Interviewer: A tryptophan sits among the helices at this site on the target, a DUF721 domain-containing protein from Actinomycetota. The sequence may cover just one domain.

The target is: MSRRAPRPLTAALDSLTAGLAPPGLIAEVQRVWRDAVGAEVARVASPVSERDGTVTVVCESATWAQELELLGPTLAEALNARLRTARVRGLRCRVQR

The starting binder, a nanobody, is: QVQLQESGGGLVQAGGSLKLSCTASGLTSSIKGMGWFRQIARKKREFVASIRLKDGSTNYLDSVKGRFIISRDDAKNTLYLQMNSLKPEDTAVYYCAATRSRFLLENENLYKYWGQGTQVTVSS

Predicted structure:
Amino acid sequence: MSRRAPRPLTAALDSLTAGLAPPGLIAEVQRVWRDAVGAEVARVASPVSERDGTVTVVCESATWAQELELLGPTLAEALNARLRTARVRGLRCRVQR
Amino acid sequence: QVQLQESGGGLVQAGGSLKLSCTASGLTSSIKGMGWFRQIARKKREFVASIRLKDGSTNYLDSVKGRFIISRDDAKNTLYLQMNSLKPEDTAVYYCAATRSRFLLENENLYKYWGQGTQVTVSS
Repeated sequence: MSRRAPRPLTAALDSLTAGLAPPGLIAEVQRVWRDAVGAEVARVASPVSERDGTVTVVCESATWAQELELLGPTLAEALNARLRTARVRGLRCRVQR
Repeated sequence: QVQLQESGGGLVQAGGSLKLSCTASGLTSSIKGMGWFRQIARKKREFVASIRLKDGSTNYLDSVKGRFIISRDDAKNTLYLQMNSLKPEDTAVYYCAATRSRFLLENENLYKYWGQGTQVTVSS
């Protein structure tokens, strides 16, 4: 059984109850996602997590996931151009179940 | 390996029309999408329209919807932008761009191939 990082259960919940905290990399990626990747990519794919600079993206289908992976290096550059610190190294696609 | 060349720009009165062309040459079989961007002096390039070559699906900047029509001649490797009801704010250098991606894309950083641009000037 894999073990998740200890819960700070949601940064979003802590922000609501204690005031806003600086966002982590995944939160910043989510903030800039649509502008960086465009409406069609954003409709079929959403970033859900990040580890060591690799952003995991959930896609609607295997076909879209394959197209997204082909575009991956270019998407990482587009994200980094909009981030305060360029930290995305790549994307990993997972098909939604 | 792909070259893009725009033509058809010029001076036109407000309310008029122009049709831009973009001819693609070189290794064009890798191109899955094309689009038009424009640059008003000293500003970033702005997305205008895109087309997916496989099925002809299109996307437009909201301010040009209903006035501009992107299309492609399937035999000539030529992309078009029909610009109707032109306004002075449409004055810009217009660029043709191409991508290997099947996605309809609005972000200029996702287009690999670019033309040199053609000037469109709309007088009031």

How do they meet?

Designer: Every structure and outcome here is computed, and none is measured. Numbering runs sequentially along each chain, without an antibody scheme. The binder makes contact through Arg52 in CDR2 and residues 101 to 110 in CDR3. Every change is to the binder, and the residues it touches belong to the target.

Interviewer: What happens with tryptophan in place of Asn107 and aspartate in place of Asn109?

Designer: Asn107 hydrogen-bonds to the backbone of target Ala36, while Asn109 only grazes Thr74 and Ala81. The variant scores far below the start, which remains the parent, meaning the best design so far. No reliable binding position emerges. Tryptophan's bulk or the new negative charge could be responsible.

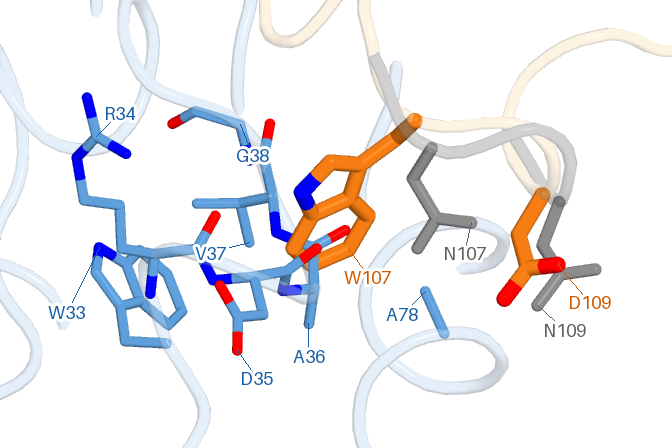
Tryptophan in place of Asn107 and aspartate in place of Asn109, overlaid on the parent's pose near target Ala36 and Ala78, with old side chains gray, new ones orange and target residues blue. Here and below, any dashes link polar atoms that lie close in one sampled model; a bond that most other predictions lack is treated as absent in the text.

Interviewer: And asparagine in place of Arg102?

Designer: Arg102 rests against target Glu67. Predicted binding is improved, and this variant becomes the parent. Asparagine keeps that contact and adds a hydrogen bond to Glu67. A short amide probably suits the geometry better, even though arginine offers the opposite charge to glutamate.

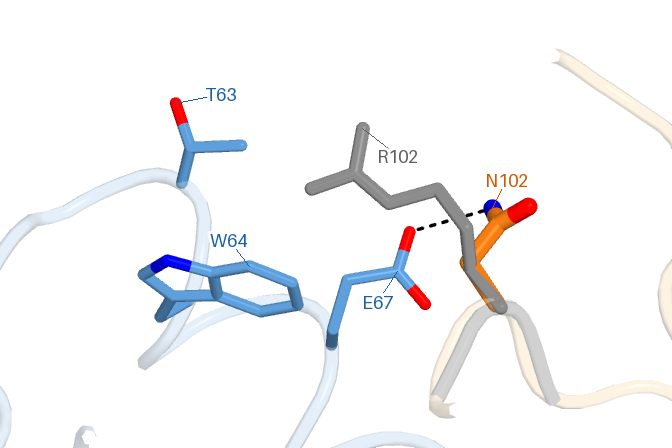
Asparagine in place of Arg102, beside target Trp64 and Glu67.

Interviewer: What about glutamine in place of Asn109?

Designer: In this parent, Asn109 just brushes target Thr74, Ala81 and Arg82. The modelled interface improves, so the change is kept. Glutamine lies against Ala78 and hydrogen-bonds to Arg82. Its extra methylene seems to bring the same amide group within reach of a partner.

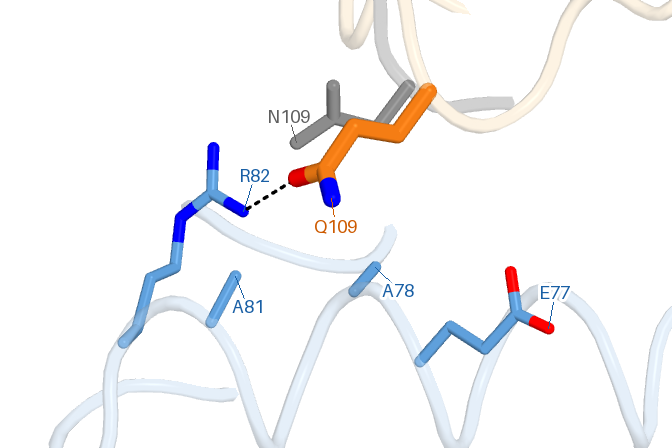
Glutamine in place of Asn109, near target Ala78 and Arg82.

Interviewer: Phenylalanine in place of Leu105, with methionine in place of Leu110?

Designer: Leu105 touches target Leu71, and Leu110 nestles against Val37, Thr74 and Leu75. The pair is predicted to be very harmful and is dropped. Phenylalanine still meets Leu71, and methionine keeps Thr74 and Leu75 but loses Val37. This nonpolar surface may be sensitive to shape, though neither change is isolated.

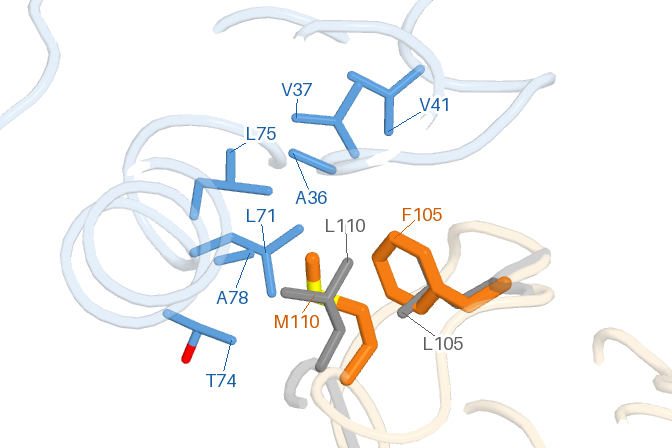
Phenylalanine in place of Leu105 and methionine in place of Leu110, with target Val37, Leu71 and Leu75.

Interviewer: How about tryptophan in place of Leu104 and glutamate in place of Leu105?

Designer: Leu104 hydrogen-bonds through its backbone to target Glu40, and Leu105 leans on Leu71. Predicted binding is sharply reduced, so the parent stays. The variant has no dependable placement. A large ring might crowd the loop, and a charge beside Leu71 could be costly to bury.

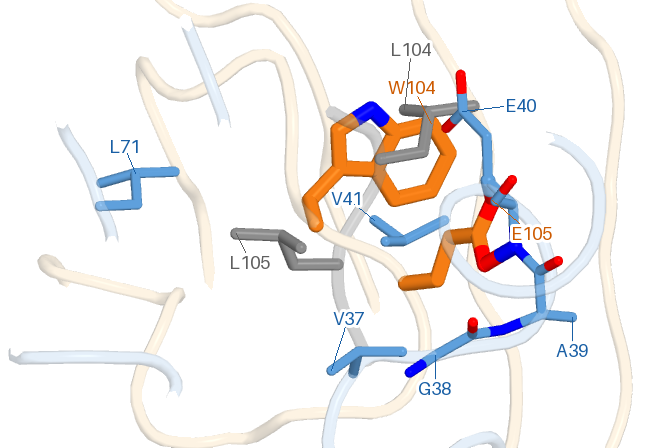
Tryptophan in place of Leu104 and glutamate in place of Leu105, near target Glu40 and Leu71.

Interviewer: What does leucine in place of Phe103 do?

Designer: Phe103 sits among target Glu40, Val41, Val44, Trp64, Glu67 and Leu68. The variant is expected to be a much weaker binder and is set aside. Leucine loses Glu40 and Val44, and binder Leu110 loses Val37, although binder Glu106 and Asn107 gain packing against Gly38 and Ala36, respectively. The smaller side chain probably underfills a pocket suited to an aromatic ring.

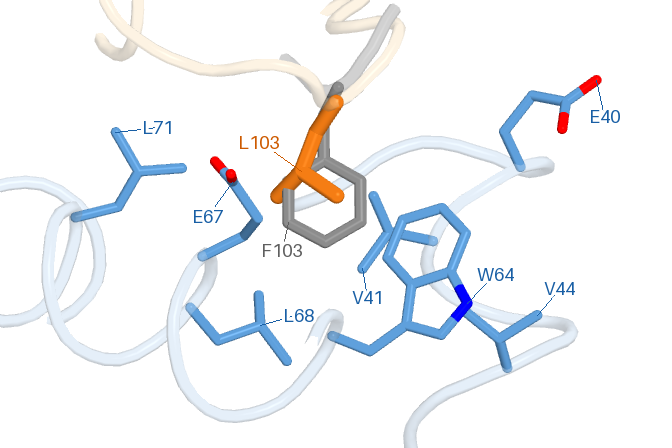
Leucine in place of Phe103, among target Glu40, Val44 and Trp64.

Interviewer: And histidine in place of Leu104, with phenylalanine in place of Leu110?

Designer: Leu104 makes the backbone bond to target Glu40, while Leu110 covers Val37, Thr74 and Leu75. The modelled interface deteriorates badly, and both leucines stay. The binder's position becomes uncertain, so contacts cannot explain the loss. Either rigid ring might fit poorly.

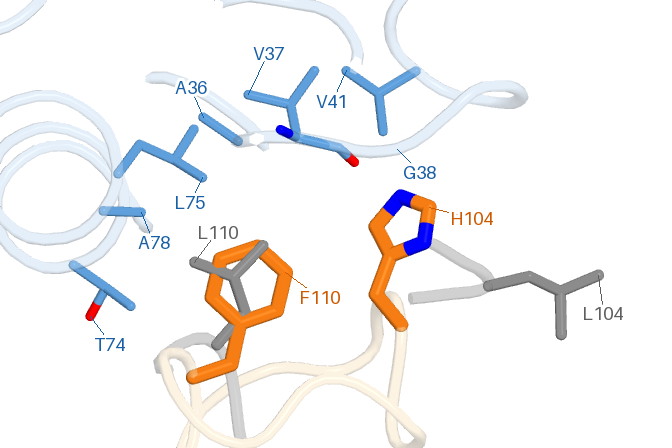
Histidine in place of Leu104 and phenylalanine in place of Leu110, near target Val37, Val41 and Leu75.

Interviewer: What about arginine in place of Asn102, together with leucine in place of Phe103?

Designer: Asn102 hydrogen-bonds to target Glu67 through both backbone and side chain, and Phe103 fills the pocket by Trp64. This scores far below the parent and is discarded. No convincing arrangement appears. Each substitute is already disfavored separately, so both plausibly contribute.

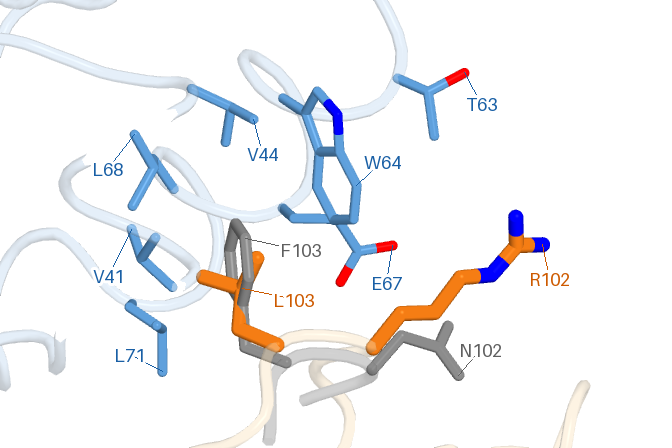
Arginine in place of Asn102 and leucine in place of Phe103, beside target Trp64 and Glu67.

Interviewer: Aspartate in place of Glu106, and valine in place of Asn107?

Designer: Both old residues hydrogen-bond to the target's backbone, Glu106 at Ala39 and Asn107 at Ala36. The pair is predicted to be helpful and joins the parent. Aspartate keeps the Ala39 bond and settles against Gly38, while valine rests on Ala36. Binder Leu105 loses its packing against Leu71. Compact side chains may fit more closely over these small target residues, but neither change can take the credit alone.

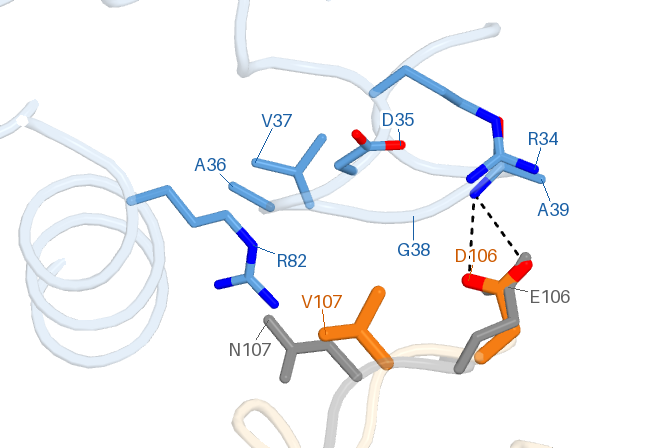
Aspartate in place of Glu106 and valine in place of Asn107, along target Ala36, Gly38 and Ala39.

Interviewer: How does valine in place of Leu104 fare with asparagine in place of Asp106?

Designer: Leu104 bonds to target Glu40, and Asp106 meets Gly38 and Ala39. Predicted binding is greatly reduced, leaving the parent as it is. There is no trustworthy complex to inspect. Valine's branching near the backbone could distort the loop, or aspartate's charge could matter.

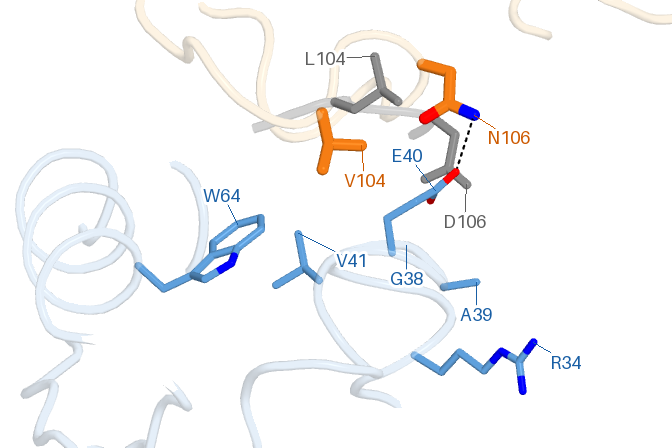
Valine in place of Leu104 and asparagine in place of Asp106, near target Gly38, Ala39 and Glu40.

Interviewer: What does leucine in place of Phe103 do in the current parent?

Designer: Phe103 occupies the same target pocket, from Glu40 and Val44 across to Trp64. The modelled interface deteriorates severely, so phenylalanine stays. Leucine retains only Trp64, Glu67 and Leu68. Target Glu40 also loses its salt bridge with binder Arg52 and its bond to binder Leu104. New contacts from binder Leu105 to Leu71 and binder Val107 to Val37 do not compensate. The ring appears to help position its neighbors.

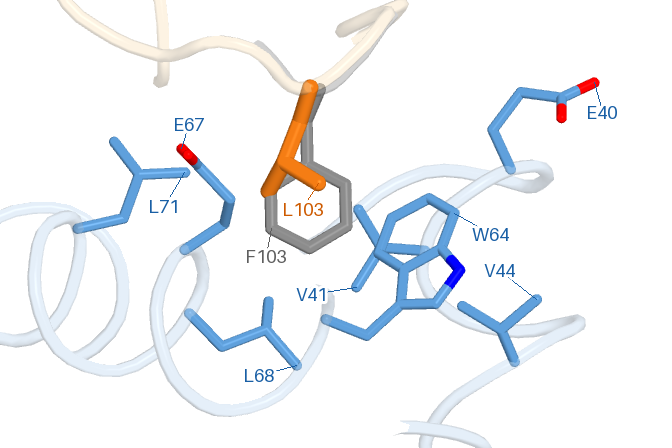
Leucine in place of Phe103, with target Glu40, Val41, Trp64 and Leu68.

Interviewer: And asparagine in place of Leu105?

Designer: Leu105 now only skims target Val41 and Leu71. The change is predicted to be very harmful and is not kept. Asparagine finds no consistent partner, and binder Gln109 loses its bond to Arg82. The light contacts hardly explain so large a loss. Leucine may support the loop's shape or shield nonpolar surface from water.

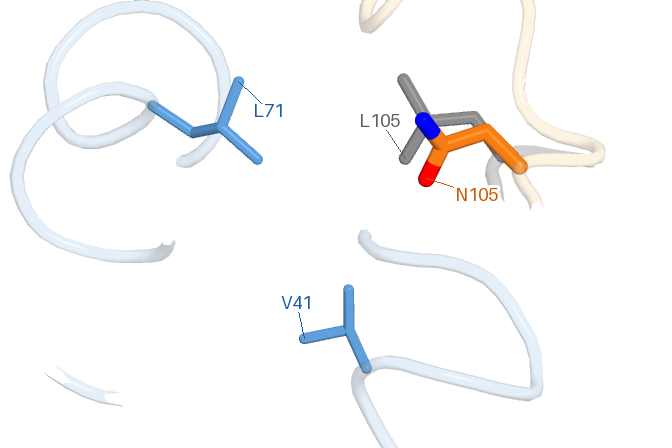
Asparagine in place of Leu105, near target Val41 and Leu71.

Interviewer: What about histidine in place of Asp106?

Designer: Aspartate lies against target Gly38 and bonds to the backbone of Ala39. Histidine scores far below it, so aspartate remains. The variant cannot be placed with confidence. Since glutamate and aspartate both make that bond, an acidic hydrogen-bond acceptor seems preferred here.

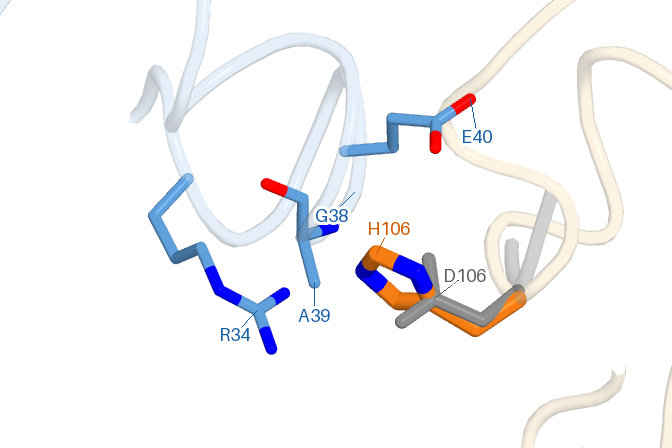
Histidine in place of Asp106, overlaid on the parent's pose near target Gly38 and Ala39.

Interviewer: Histidine in place of Leu104, plus serine in place of Leu105?

Designer: Leu104 supplies the backbone bond to target Glu40, with Leu105 lightly touching Val41 and Leu71. The variant is expected to be a far weaker binder and is dropped. Its position on the target is unresolved. Making both residues polar may remove hydrophobic support from the loop.

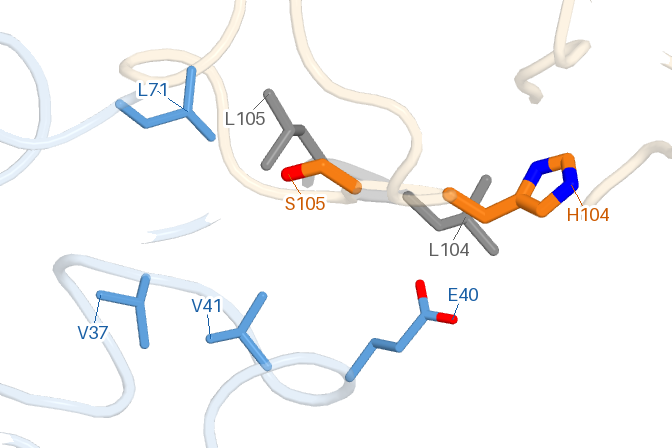
Histidine in place of Leu104 and serine in place of Leu105, with target Glu40, Val41 and Leu71.

Interviewer: What happens with arginine in place of Gln109?

Designer: Here glutamine touches target Ala78 and hydrogen-bonds to Arg82 and the backbone of Glu77. Predicted binding is essentially unchanged, and the parent keeps glutamine. Arginine gives up those bonds but lies along Ala78 and Ala81. Packing by its long side chain may offset the loss.

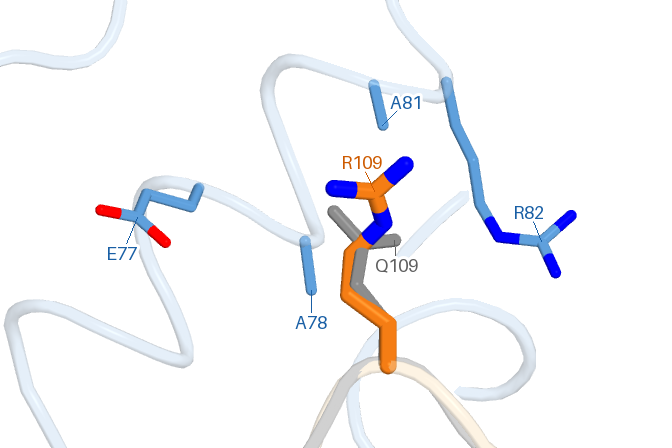
Arginine in place of Gln109, beside target Glu77, Ala78, Ala81 and Arg82.

Interviewer: And methionine in place of Leu104?

Designer: Leu104's contact is its backbone bond to target Glu40. The modelled interface deteriorates sharply, so leucine stays. No clear binding arrangement survives. Methionine has the same backbone, so that contact does not explain the result. Leucine's particular shape may hold the loop in position.

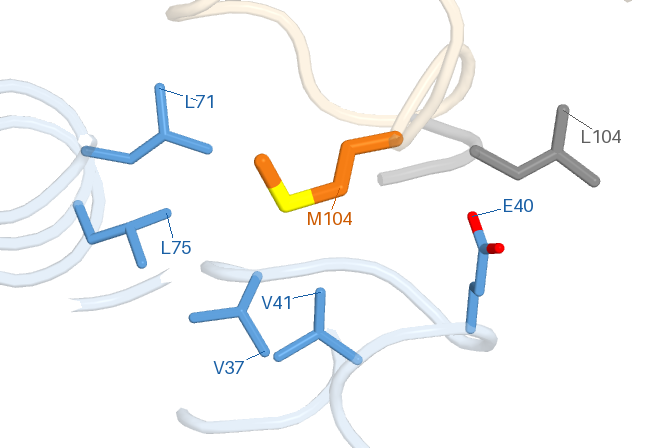
Methionine in place of Leu104, near target Val37, Glu40 and Val41.

Interviewer: In CDR2, what about tyrosine in place of Arg52?

Designer: Arg52 forms a salt bridge with target Glu40. The change is predicted to be highly harmful and is rejected. The binder has no well-defined position, probably because neutral tyrosine cannot replace the charge pairing.

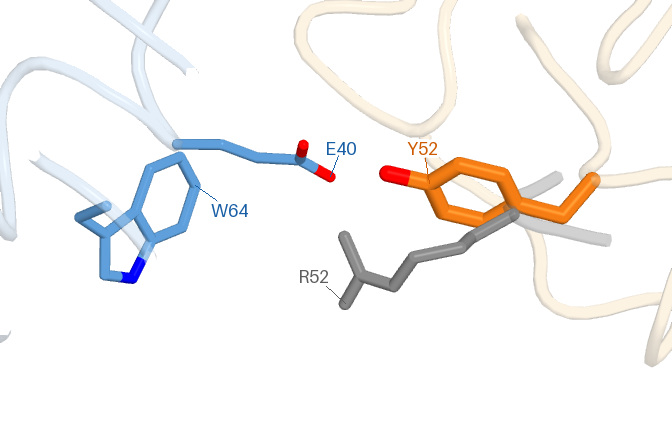
Tyrosine in place of Arg52, with target Glu40 and Trp64.

Interviewer: And glycine in place of Val107?

Designer: Valine rests on target Ala36. The variant scores far below the parent, so valine stays. Glycine only grazes Val37 and Gly38. Binder Asp106 gains contacts with Ala39 and Glu40, but binder Arg52 loses its salt bridge and binder Phe103 loses Glu40 and Val41. Removing the side chain may loosen the loop and shift the wider interface.

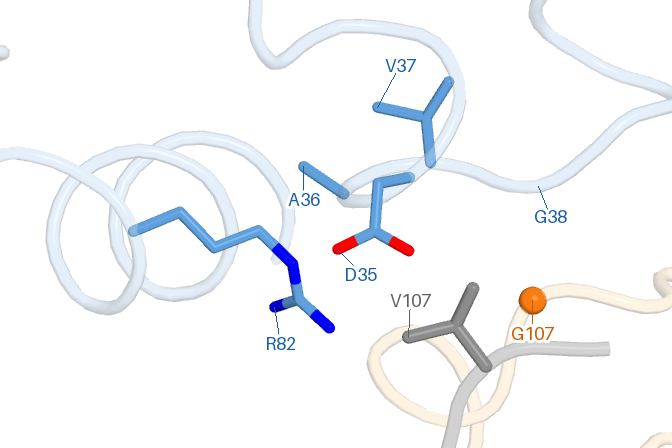
Glycine in place of Val107, near target Ala36, Val37 and Gly38.

Interviewer: Which design comes out best overall?

Designer: The one carrying asparagine in place of Arg102, aspartate in place of Glu106, valine in place of Asn107 and glutamine in place of Asn109. It scores far above the start, and its interface is predicted with confidence.

Its sequence is: QVQLQESGGGLVQAGGSLKLSCTASGLTSSIKGMGWFRQIARKKREFVASIRLKDGSTNYLDSVKGRFIISRDDAKNTLYLQMNSLKPEDTAVYYCAATRSNFLLDVEQLYKYWGQGTQVTVSS

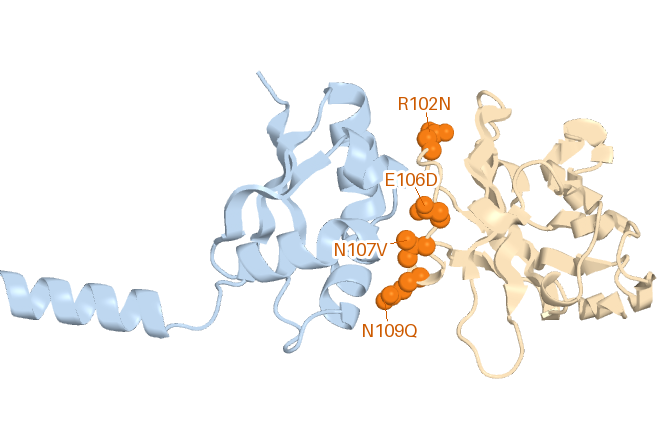
The whole final complex, with the target pale blue, the binder pale orange and side chains that differ from the start as orange spheres.

Interviewer: So what does this target want from a binder?

Designer: The predictions favor an aromatic anchor, binder Phe103, in the pocket around target Trp64, and a positive charge, binder Arg52, facing Glu40. They also favor leucines at binder positions 104, 105 and 110, though 110 is only varied alongside other changes.

Around that core, they prefer a short amide at 102 for target Glu67, and a small acid at 106 paired with valine at 107 along the target's Ala36 to Ala39 stretch. Position 109 seems to need enough length to reach target Ala78, which either glutamine or arginine provides.

They disfavor shrinking the anchor, removing the salt bridge, and putting histidine at 106 or glycine at 107. They also warn against replacing Leu104 or making Leu105 polar, since a side chain with little target contact can still matter greatly to predicted binding.